# Editing a nanobody against tubulin-specific chaperone A

Target, tubulin-specific chaperone A from Teratosphaeriaceae (possibly one domain of it): MLRPPSSTPRTQGLRPLVHRIVKAKEMAPGKQSKVHALIAKAKARFAAKKRENNLAQQATDLIFVAHSINDQIQKAIVEAQNLVVSARDNPHPTDPPPRDPLFSPPKDAPLAGSERRRLAYNAVVDRYRSVQDNMRVLQERVTSFQEDVKKLKAVHVPAKKMRKVDHDVEALENACGNMDVAMLKLAAEIGEAKRAAT

Starting nanobody: QVQLVESGGGLVQPGGSLRLSCAASGFTSDDYSMGWYRQAPGKQRELVARFSKYSKNLYADSVKGRFTISGDNAKNTVYLQMNSLKPEDTAVYYCNAFELGGGGFFSFKTYWGQGTQVTVSS

The predicted pose of the binder on its target:
């Protein structure tokens, strides 16, 4: 005498659920209600897994953007430091001959060394502002991502399946913290470069 | 216009090595960064490595210690040295670039190569 397979409800797979659906159609209404609850639970878990995959992609993209912004902050730090070094090595840069004060500077003439240094400083300040804007937008996206993580956790996804997302959230928070630290250093270097260039 | 040209993919046995190259052209400034993504059949595209000109390179945990990204700024080229290859590394590998200072929501532009197949099998 063969027993029915005992693996159906323990495996949580769709095959056991389909078997229960067939049985529920032959059963009393109370047992049909239990099968409908199992189907709803399975649908909820499938949707949660799909959201988990989307969150993993979002986290990867945000970490990538954060890394790219941090690289630009480091570039700006180097540019500011180079201005300080240049000012120490050549404190009195060469100026072009004096011009008639009634005319604006000629656009095709060589710039004064002091004016060239001032323009390089302004370029660093412009990069700083651009990075600030990019960081503000990134922060908005990180906030939206964190809200999506909360929604995923509300569907009661097991902690084991959430480990990848939690790791990615931690990596993203670390990357954002690194950017905040780097921005403080950049602000200090710009201060030094301002004194050197002006 | 920006173009990314990948090369170096192929078939290799487990434990073997490959070196991918991505040559970039058409950027209007040096304000870009480059990296590698991969996509296995039926899976989402995932980050592999990102080259940094001014800070530490970034690696996915699954490749850390086995893959090394490097760059030649004079040639606008990045390389991915892939050692100790596993069957799980089988994927299409895509070069990617972000150009900062573009218009739009993030002030970024993104560019993708056509992809190069890497197959690790006996």
């Amino acid at each position: 005498m063969l027993r029915p397979p005992s693996s159906t409800p323990r495996t949580q797979g769709l095959r056991p659920l389909v078997h229960r659906i067939v049985k529920a159609k032959e059963m009393a209404p109370g047992k049909q209600s239990k099968v409908h609850a199992l189907i709803a639970k399975a649908k909820a878990r499938f949707a949660a897994k799909k959201r988990e995959n989307n969150l993993a992609q979002q986290a990867t993209d945000l970490i990538f953007v954060a890394h790219s912004i941090n690289d630009q902050i480091q570039k700006a730090i180097v540019e500011a430091q180079n201005l300080v070094v240049s000012a120490r090595d050549n404190p009195h840069p060469t100026d072009p001959p004096p011009r008639d004060p009634l005319f604006s500077p000629p656009k095709d003439a060589p710039l004064a060394g002091s004016e060239r240094r001032r323009l390089a400083y302004n370029a660093v300040v412009d990069r700083y502002r651009s990075v600030q804007d990019n960081m503000r937008v990134l922060q908005e996206r990180v906030t939206s991502f964190q809200e999506d993580v909360k929604k995923l956790k509300a569907v009661h996804v097991p902690a084991k399946k959430m480990r990848k997302v939690d790791h990615d959230v931690e990596a993203l928070e670390n990357a954002c913290g690194n950017m905040d630290v780097a921005m403080l250093k950049l602000a200090a270097e710009i201060g030094e470069a301002k004194r050197a260039a002006t | 216009q920006v173009q990314l040209v990948e090369s170096g993919g192929g078939l290799v046995q487990p434990g073997g090595s490959l070196r991918l190259s991505c040559a970039a052209s058409g950027f209007t400034s040096d304000d870009y960064s480059m990296g590698w993504y991969r996509q296995a059949p039926g899976k989402q595209r995932e980050l592999v490595a990102r080259f940094s000109k001014y800070s530490k390179n970034l690696y996915a945990d699954s490749v850390k210690g086995r893959f090394t990204i490097s760059g030649d700024n004079a040639k606008n080229t990045v390389y991915l040295q892939m050692n100790s290859l596993k069957p799980e590394d089988t994927a299409v590998y895509y070069c990617n670039a972000f150009e900062l200072g573009g218009g739009g929501f993030f002030s970024f532009k993104t560019y993708w190569g056509q992809g190069t197949q890497v197959t690790v099998s006996s």

The site was a helical surface of the target, where hydrophobic Phe64 and Val65 lay near polar Ser68 and charged Asp71 and Lys75. The binder met it with all three CDR loops and part of its framework. Numbering is sequential along each chain, not by an antibody scheme. All structures and binding effects were predicted, not measured, and may be mistaken.

## Serine 33 to proline and tyrosine 54 to histidine

In the binder, Ser33 (CDR1) hydrogen-bonded to target Ser68, while Tyr54 (CDR2) lay against target Asp71, Gln74 and Lys75, its backbone bonded to Asp71. With proline and histidine in their places, the variant ranked lower than the start. No reliable pose emerged. Losing the serine's hydrogen bond or the tyrosine's larger ring could have been responsible.

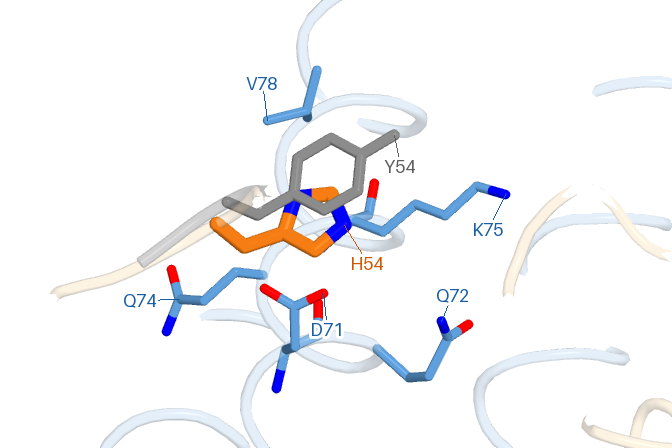
Tyrosine 54 to histidine on the earlier pose, with the old side chain gray, the new one orange and target Asp71, Gln74 and Lys75 blue. Each close-up shows one of several predicted models, with close polar atoms joined by dashes; the text counts only contacts that most of the models share.

## Tyrosine 54 to glycine and phenylalanine 98 to valine

This variant removed the binder's Tyr54 side chain and shrank Phe98 (CDR3), which touched target Phe64 and Val65. It came out behind the start in the prediction and could not be placed with confidence. Removing two aromatic rings may have cost too much packing.

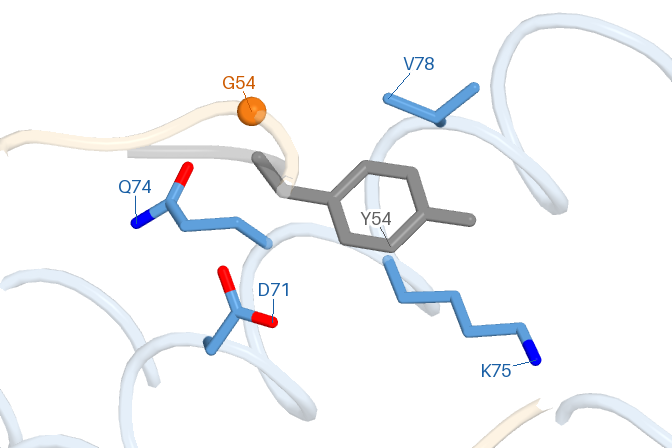
Tyrosine 54 to glycine on the earlier pose, beside target Asp71, Gln74 and Lys75.

## Phenylalanine 108 to tyrosine

Binder Phe108 (CDR3), which rested against target Val65, Ile69 and Asn134, gained a hydroxyl. The ranking was essentially unchanged, and the edit was not kept. Tyr108 retained only Val65, and the pose moved, with binder Asp30 losing its salt bridge to target Lys75.

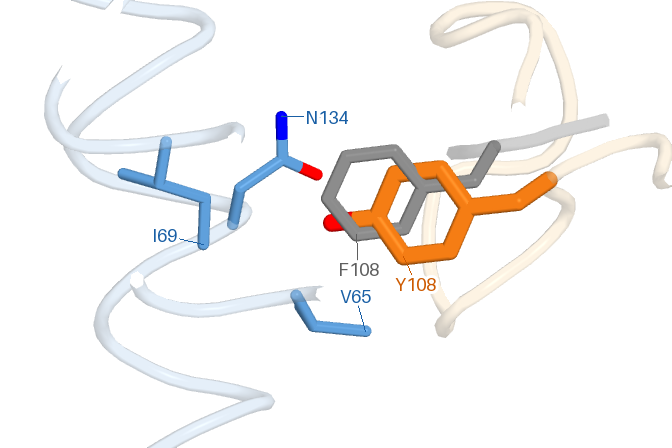
Phenylalanine 108 to tyrosine, with target Val65, Ile69 and Asn134.

## Serine 33 to asparagine and phenylalanine 108 to tyrosine

The same tyrosine was paired with asparagine in place of binder Ser33, the partner of target Ser68. This variant ranked higher and became the best design so far. Asn33 kept the hydrogen bond and also packed against Ser68, while Tyr108 again touched target Val65. Since the tyrosine alone had been neutral, the gain probably came from Asn33, alone or together with it.

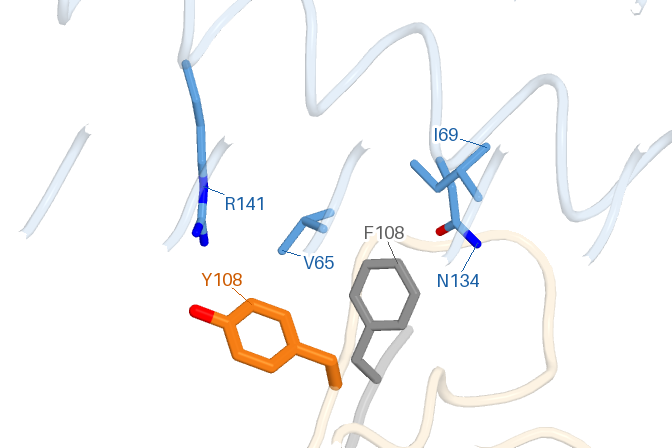
Phenylalanine 108 to tyrosine, with target Val65, Ile69, Asn134 and Arg141.

## Arginine 50 to glutamine and threonine 110 to arginine

Binder Arg50 (CDR2) leaned on target Phe64 and His67, whereas Thr110 (CDR3) had no lasting contact. Editing both put the variant ahead in the prediction, and both edits were carried forward.

Gln50 packed against target Phe64 and hydrogen-bonded to its backbone and to Ser68. Arg110 formed a salt bridge with target Asp61. Nearby, binder Asn33 and Ser55 gained hydrogen bonds to target Asp71 as Ser52 lost one. The amide's hydrogen bonds, the new charge pair or both could have helped.

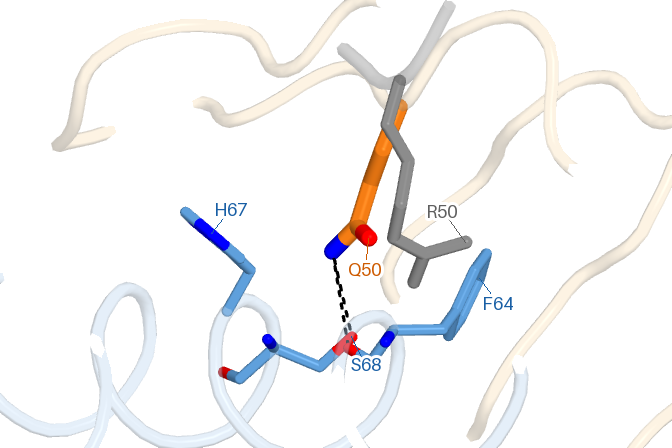
Arginine 50 to glutamine, with target Phe64, His67 and Ser68.

## Glycine 35 to aspartate and arginine 110 to histidine

Aspartate replaced binder Gly35 (CDR1), which grazed target Phe64, and histidine replaced the arginine paired with target Asp61. The variant ranked far lower than the best design so far and gave no dependable pose. A carboxylate may have been costly to bury beside Phe64, and the shorter, mostly neutral histidine was unlikely to preserve the salt bridge.

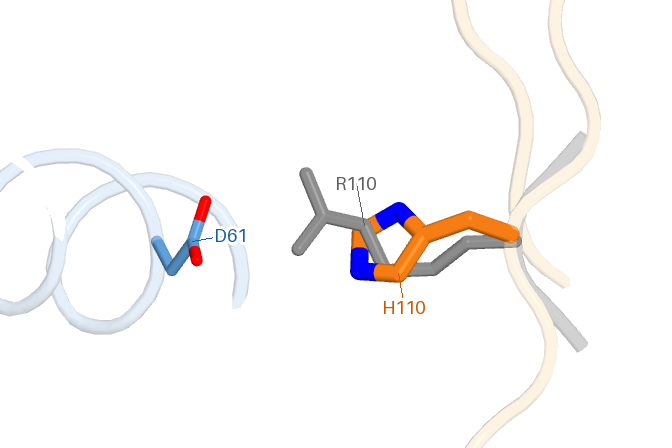
Arginine 110 to histidine on the earlier pose, beside target Asp61.

## Glycine 35 to arginine and tyrosine 54 to arginine

Arginines replaced binder Gly35, near target Phe64, and Tyr54, which covered target Asp71, Gln74 and Lys75. The prediction put this variant far behind, with its pose uncertain. Crowding at position 35 and repulsion between Arg54 and target Lys75 were both plausible causes.

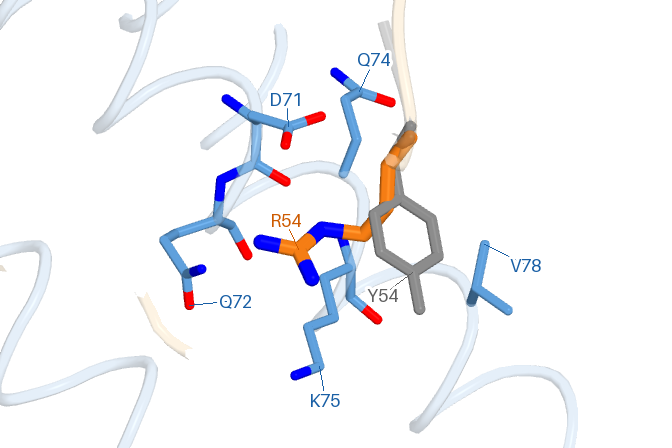
Tyrosine 54 to arginine on the earlier pose, beside target Asp71, Gln74 and Lys75.

## Serine 52 to leucine

Binder Ser52 (CDR2), by now only brushing target Asp71, became leucine. The variant ranked about level with the best design so far and was set aside. Leu52 packed against target His67 and Asp71, but binder Gln44 lost a hydrogen bond to the backbone of target Asn53, possibly offsetting any gain.

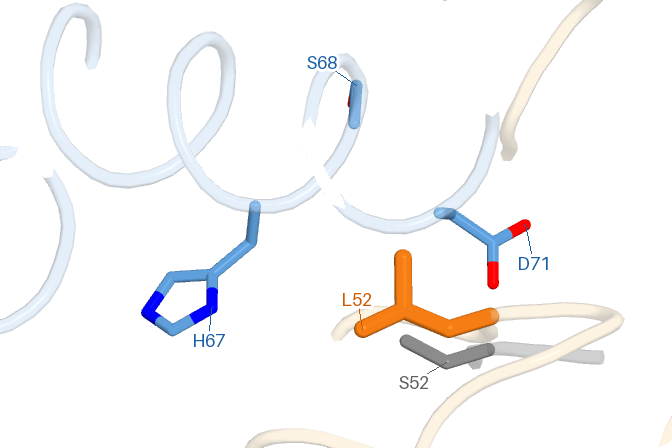
Serine 52 to leucine, with target His67, Ser68 and Asp71.

## Phenylalanine 98 to valine

Binder Phe98, then touching target Phe64, Val65 and Ser68, was changed to valine alone. The variant came out far ahead in the prediction and became the best design so far.

Val98 still contacted Phe64 and Val65. Binder Tyr37 gained a hydrogen bond to target Asp61, Arg110 bonded to that residue's backbone, and binder Leu47 took over from Tyr37 against target Thr60. The smaller side chain probably let the framework settle better on the helix. In hindsight, this cast suspicion on Gly54 in the earlier pairing, although the surrounding sequence differed.

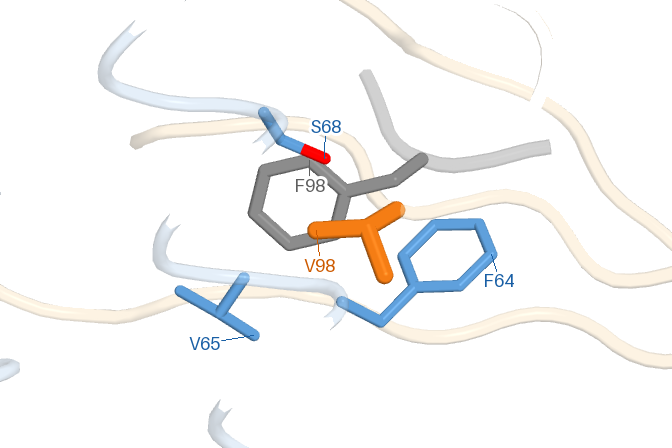
Phenylalanine 98 to valine, with target Phe64, Val65 and Ser68.

## Asparagine 33 to lysine and arginine 110 to histidine

Binder Asn33 touched target Ser68 and hydrogen-bonded to Asp71, while Arg110 held target Asp61. With lysine and histidine there, the design ranked far lower. Lys33 formed a salt bridge to Asp71, but the pose changed: His110 met target Met1, Leu2 and Phe64, and binder Tyr37 lost Asp61 and Phe64. Releasing Asp61 may have outweighed the new salt bridge, though neither edit was tested alone.

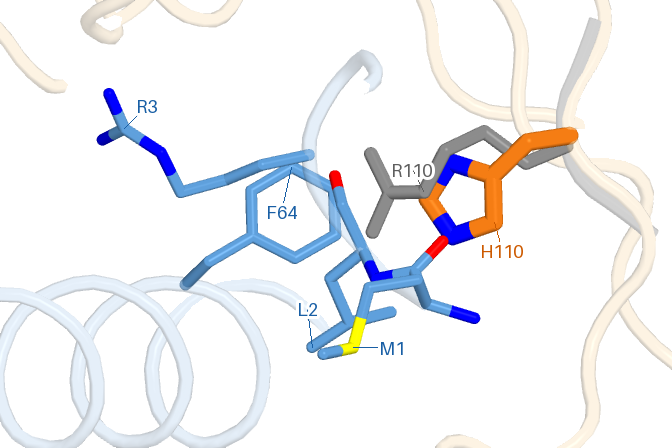
Arginine 110 to histidine, with the old binder laid onto the new pose near target Met1, Leu2, Arg3 and Phe64.

## Phenylalanine 106 to lysine and tyrosine 108 to tryptophan

In the binder's CDR3, Phe106 skimmed target Asp133, Arg136 and Val137, and Tyr108 lay against target Val65 and Arg141. Replacing both left the ranking much the same, so neither edit was kept. Lys106 found no stable partner. Trp108 added packing against target Val137 and Leu138 and a hydrogen bond to Asn134. The contacts did not explain the lack of benefit.

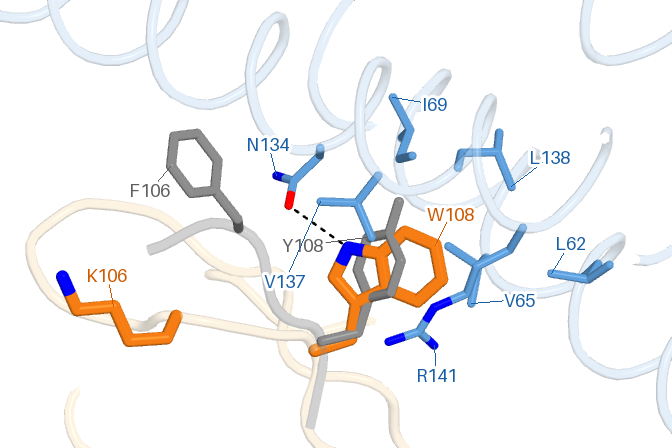
Tyrosine 108 to tryptophan and phenylalanine 106 to lysine, with target Val65, Asn134, Val137, Leu138 and Arg141.

## Serine 52 to threonine

Binder Ser52, at the edge of target Asp71, gained a methyl group. The variant came out roughly even and was not retained. Thr52 packed against Asp71, but as with leucine, added contact here seemed to matter little.

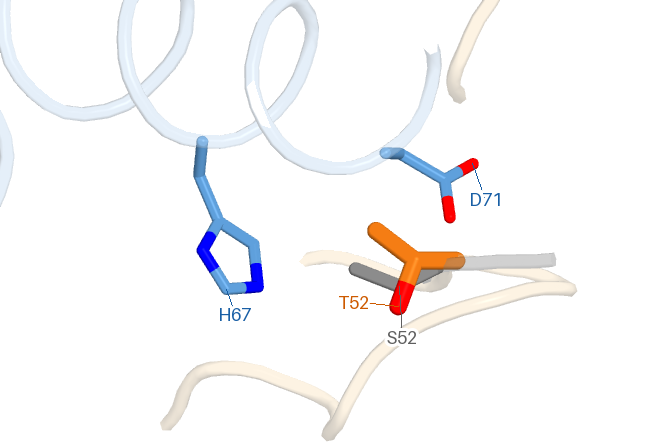
Serine 52 to threonine, with target His67 and Asp71.

## Glutamine 50 to arginine

Binder Gln50, hydrogen-bonded to target Ser68 and the backbone of Phe64, reverted to arginine. This variant fell far behind in the prediction. Arg50 still touched Phe64 and bonded to Ser68, but the backbone bond disappeared. The binder shifted, separating its Asn33 from target Ser68 and Asp71 and breaking its Tyr37 bond to target Asp61. The compact, neutral amide apparently fitted where the longer, charged side chain disturbed neighboring contacts.

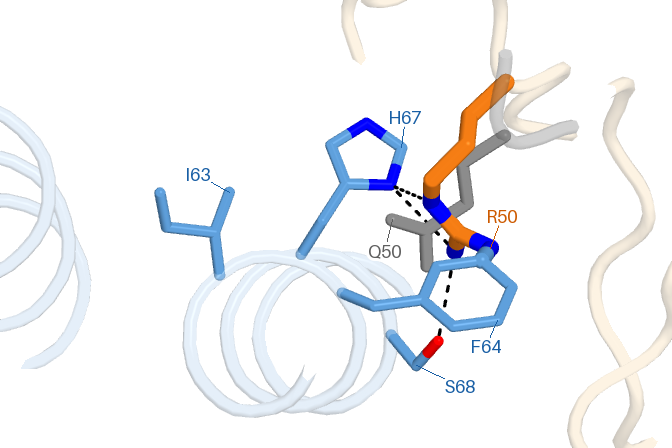
Glutamine 50 to arginine, with target Ile63, Phe64, His67 and Ser68.

## Serine 55 to aspartate

Binder Ser55 (CDR2) hydrogen-bonded to target Asp71 through both backbone and side chain. The aspartate variant ranked about the same and was dropped. Asp55 kept the backbone bond and touched target Gln74, which perhaps compensated for the lost hydroxyl.

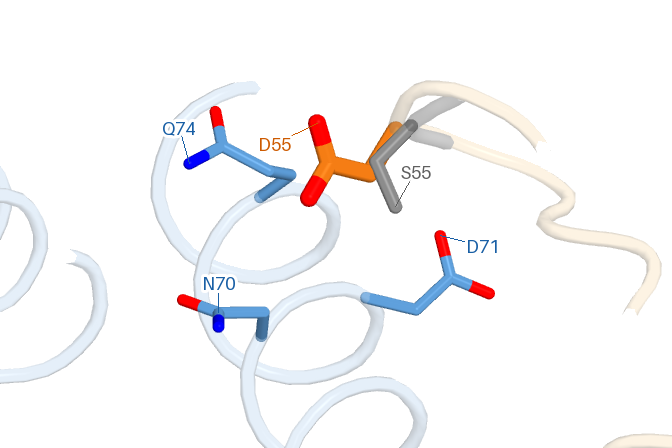
Serine 55 to aspartate, with target Asn70, Asp71 and Gln74.

## Asparagine 33 to phenylalanine

Phenylalanine replaced binder Asn33, which contacted target Ser68 and hydrogen-bonded to Asp71. The prediction scarcely separated the two designs, and asparagine stayed. Phe33 packed against both target residues, and binder Asp31 gained a hydrogen bond to target Gln72. These contacts may have made up for the missing amide.

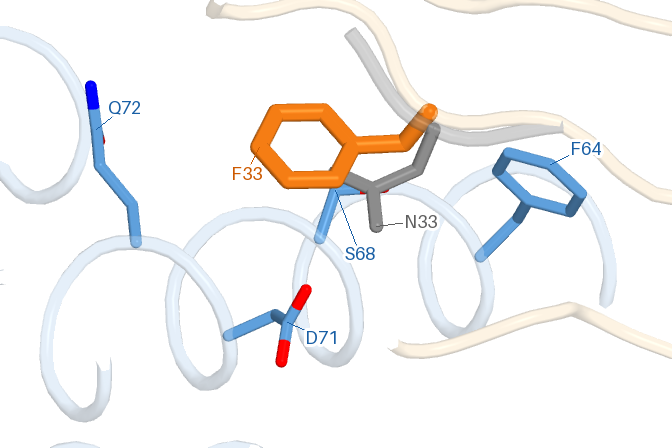
Asparagine 33 to phenylalanine, with target Phe64, Ser68, Asp71 and Gln72.

## The final design and the target's preferences

Best design overall: QVQLVESGGGLVQPGGSLRLSCAASGFTSDDYNMGWYRQAPGKQRELVAQFSKYSKNLYADSVKGRFTISGDNAKNTVYLQMNSLKPEDTAVYYCNAVELGGGGFFSYKRYWGQGTQVTVSS

It carried serine 33 to asparagine, arginine 50 to glutamine, phenylalanine 98 to valine, phenylalanine 108 to tyrosine and threonine 110 to arginine. It ranked far higher than the start, with a confidently predicted interface.

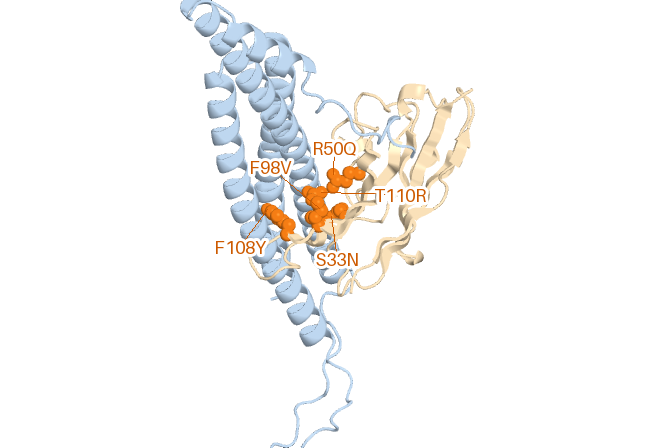
The final complex, with the target pale blue, the binder pale orange and the edited side chains as orange spheres.

The predictions favored a close fit around target Phe64, flanked by polar contacts. The clearest preferences in the binder were a small hydrophobic valine at 98 and a neutral, hydrogen-bonding glutamine at 50. On one flank, binder Tyr37 and Arg110 held target Asp61. On the other, binder Asn33 and the backbone of residues 53 to 55 bonded to target Asp71, the Tyr54 ring supplied packing, and acidic Asp30 and Asp31 paired with target Lys75.

Extra bulk at binder positions 52 and 108 brought no evident gain. The predictions disfavored arginine at 50 and phenylalanine at 98. Variants with a charge at 35, histidine at 110, proline or lysine at 33, or a replacement for Tyr54 also ranked lower, although those edits were tested only in pairs.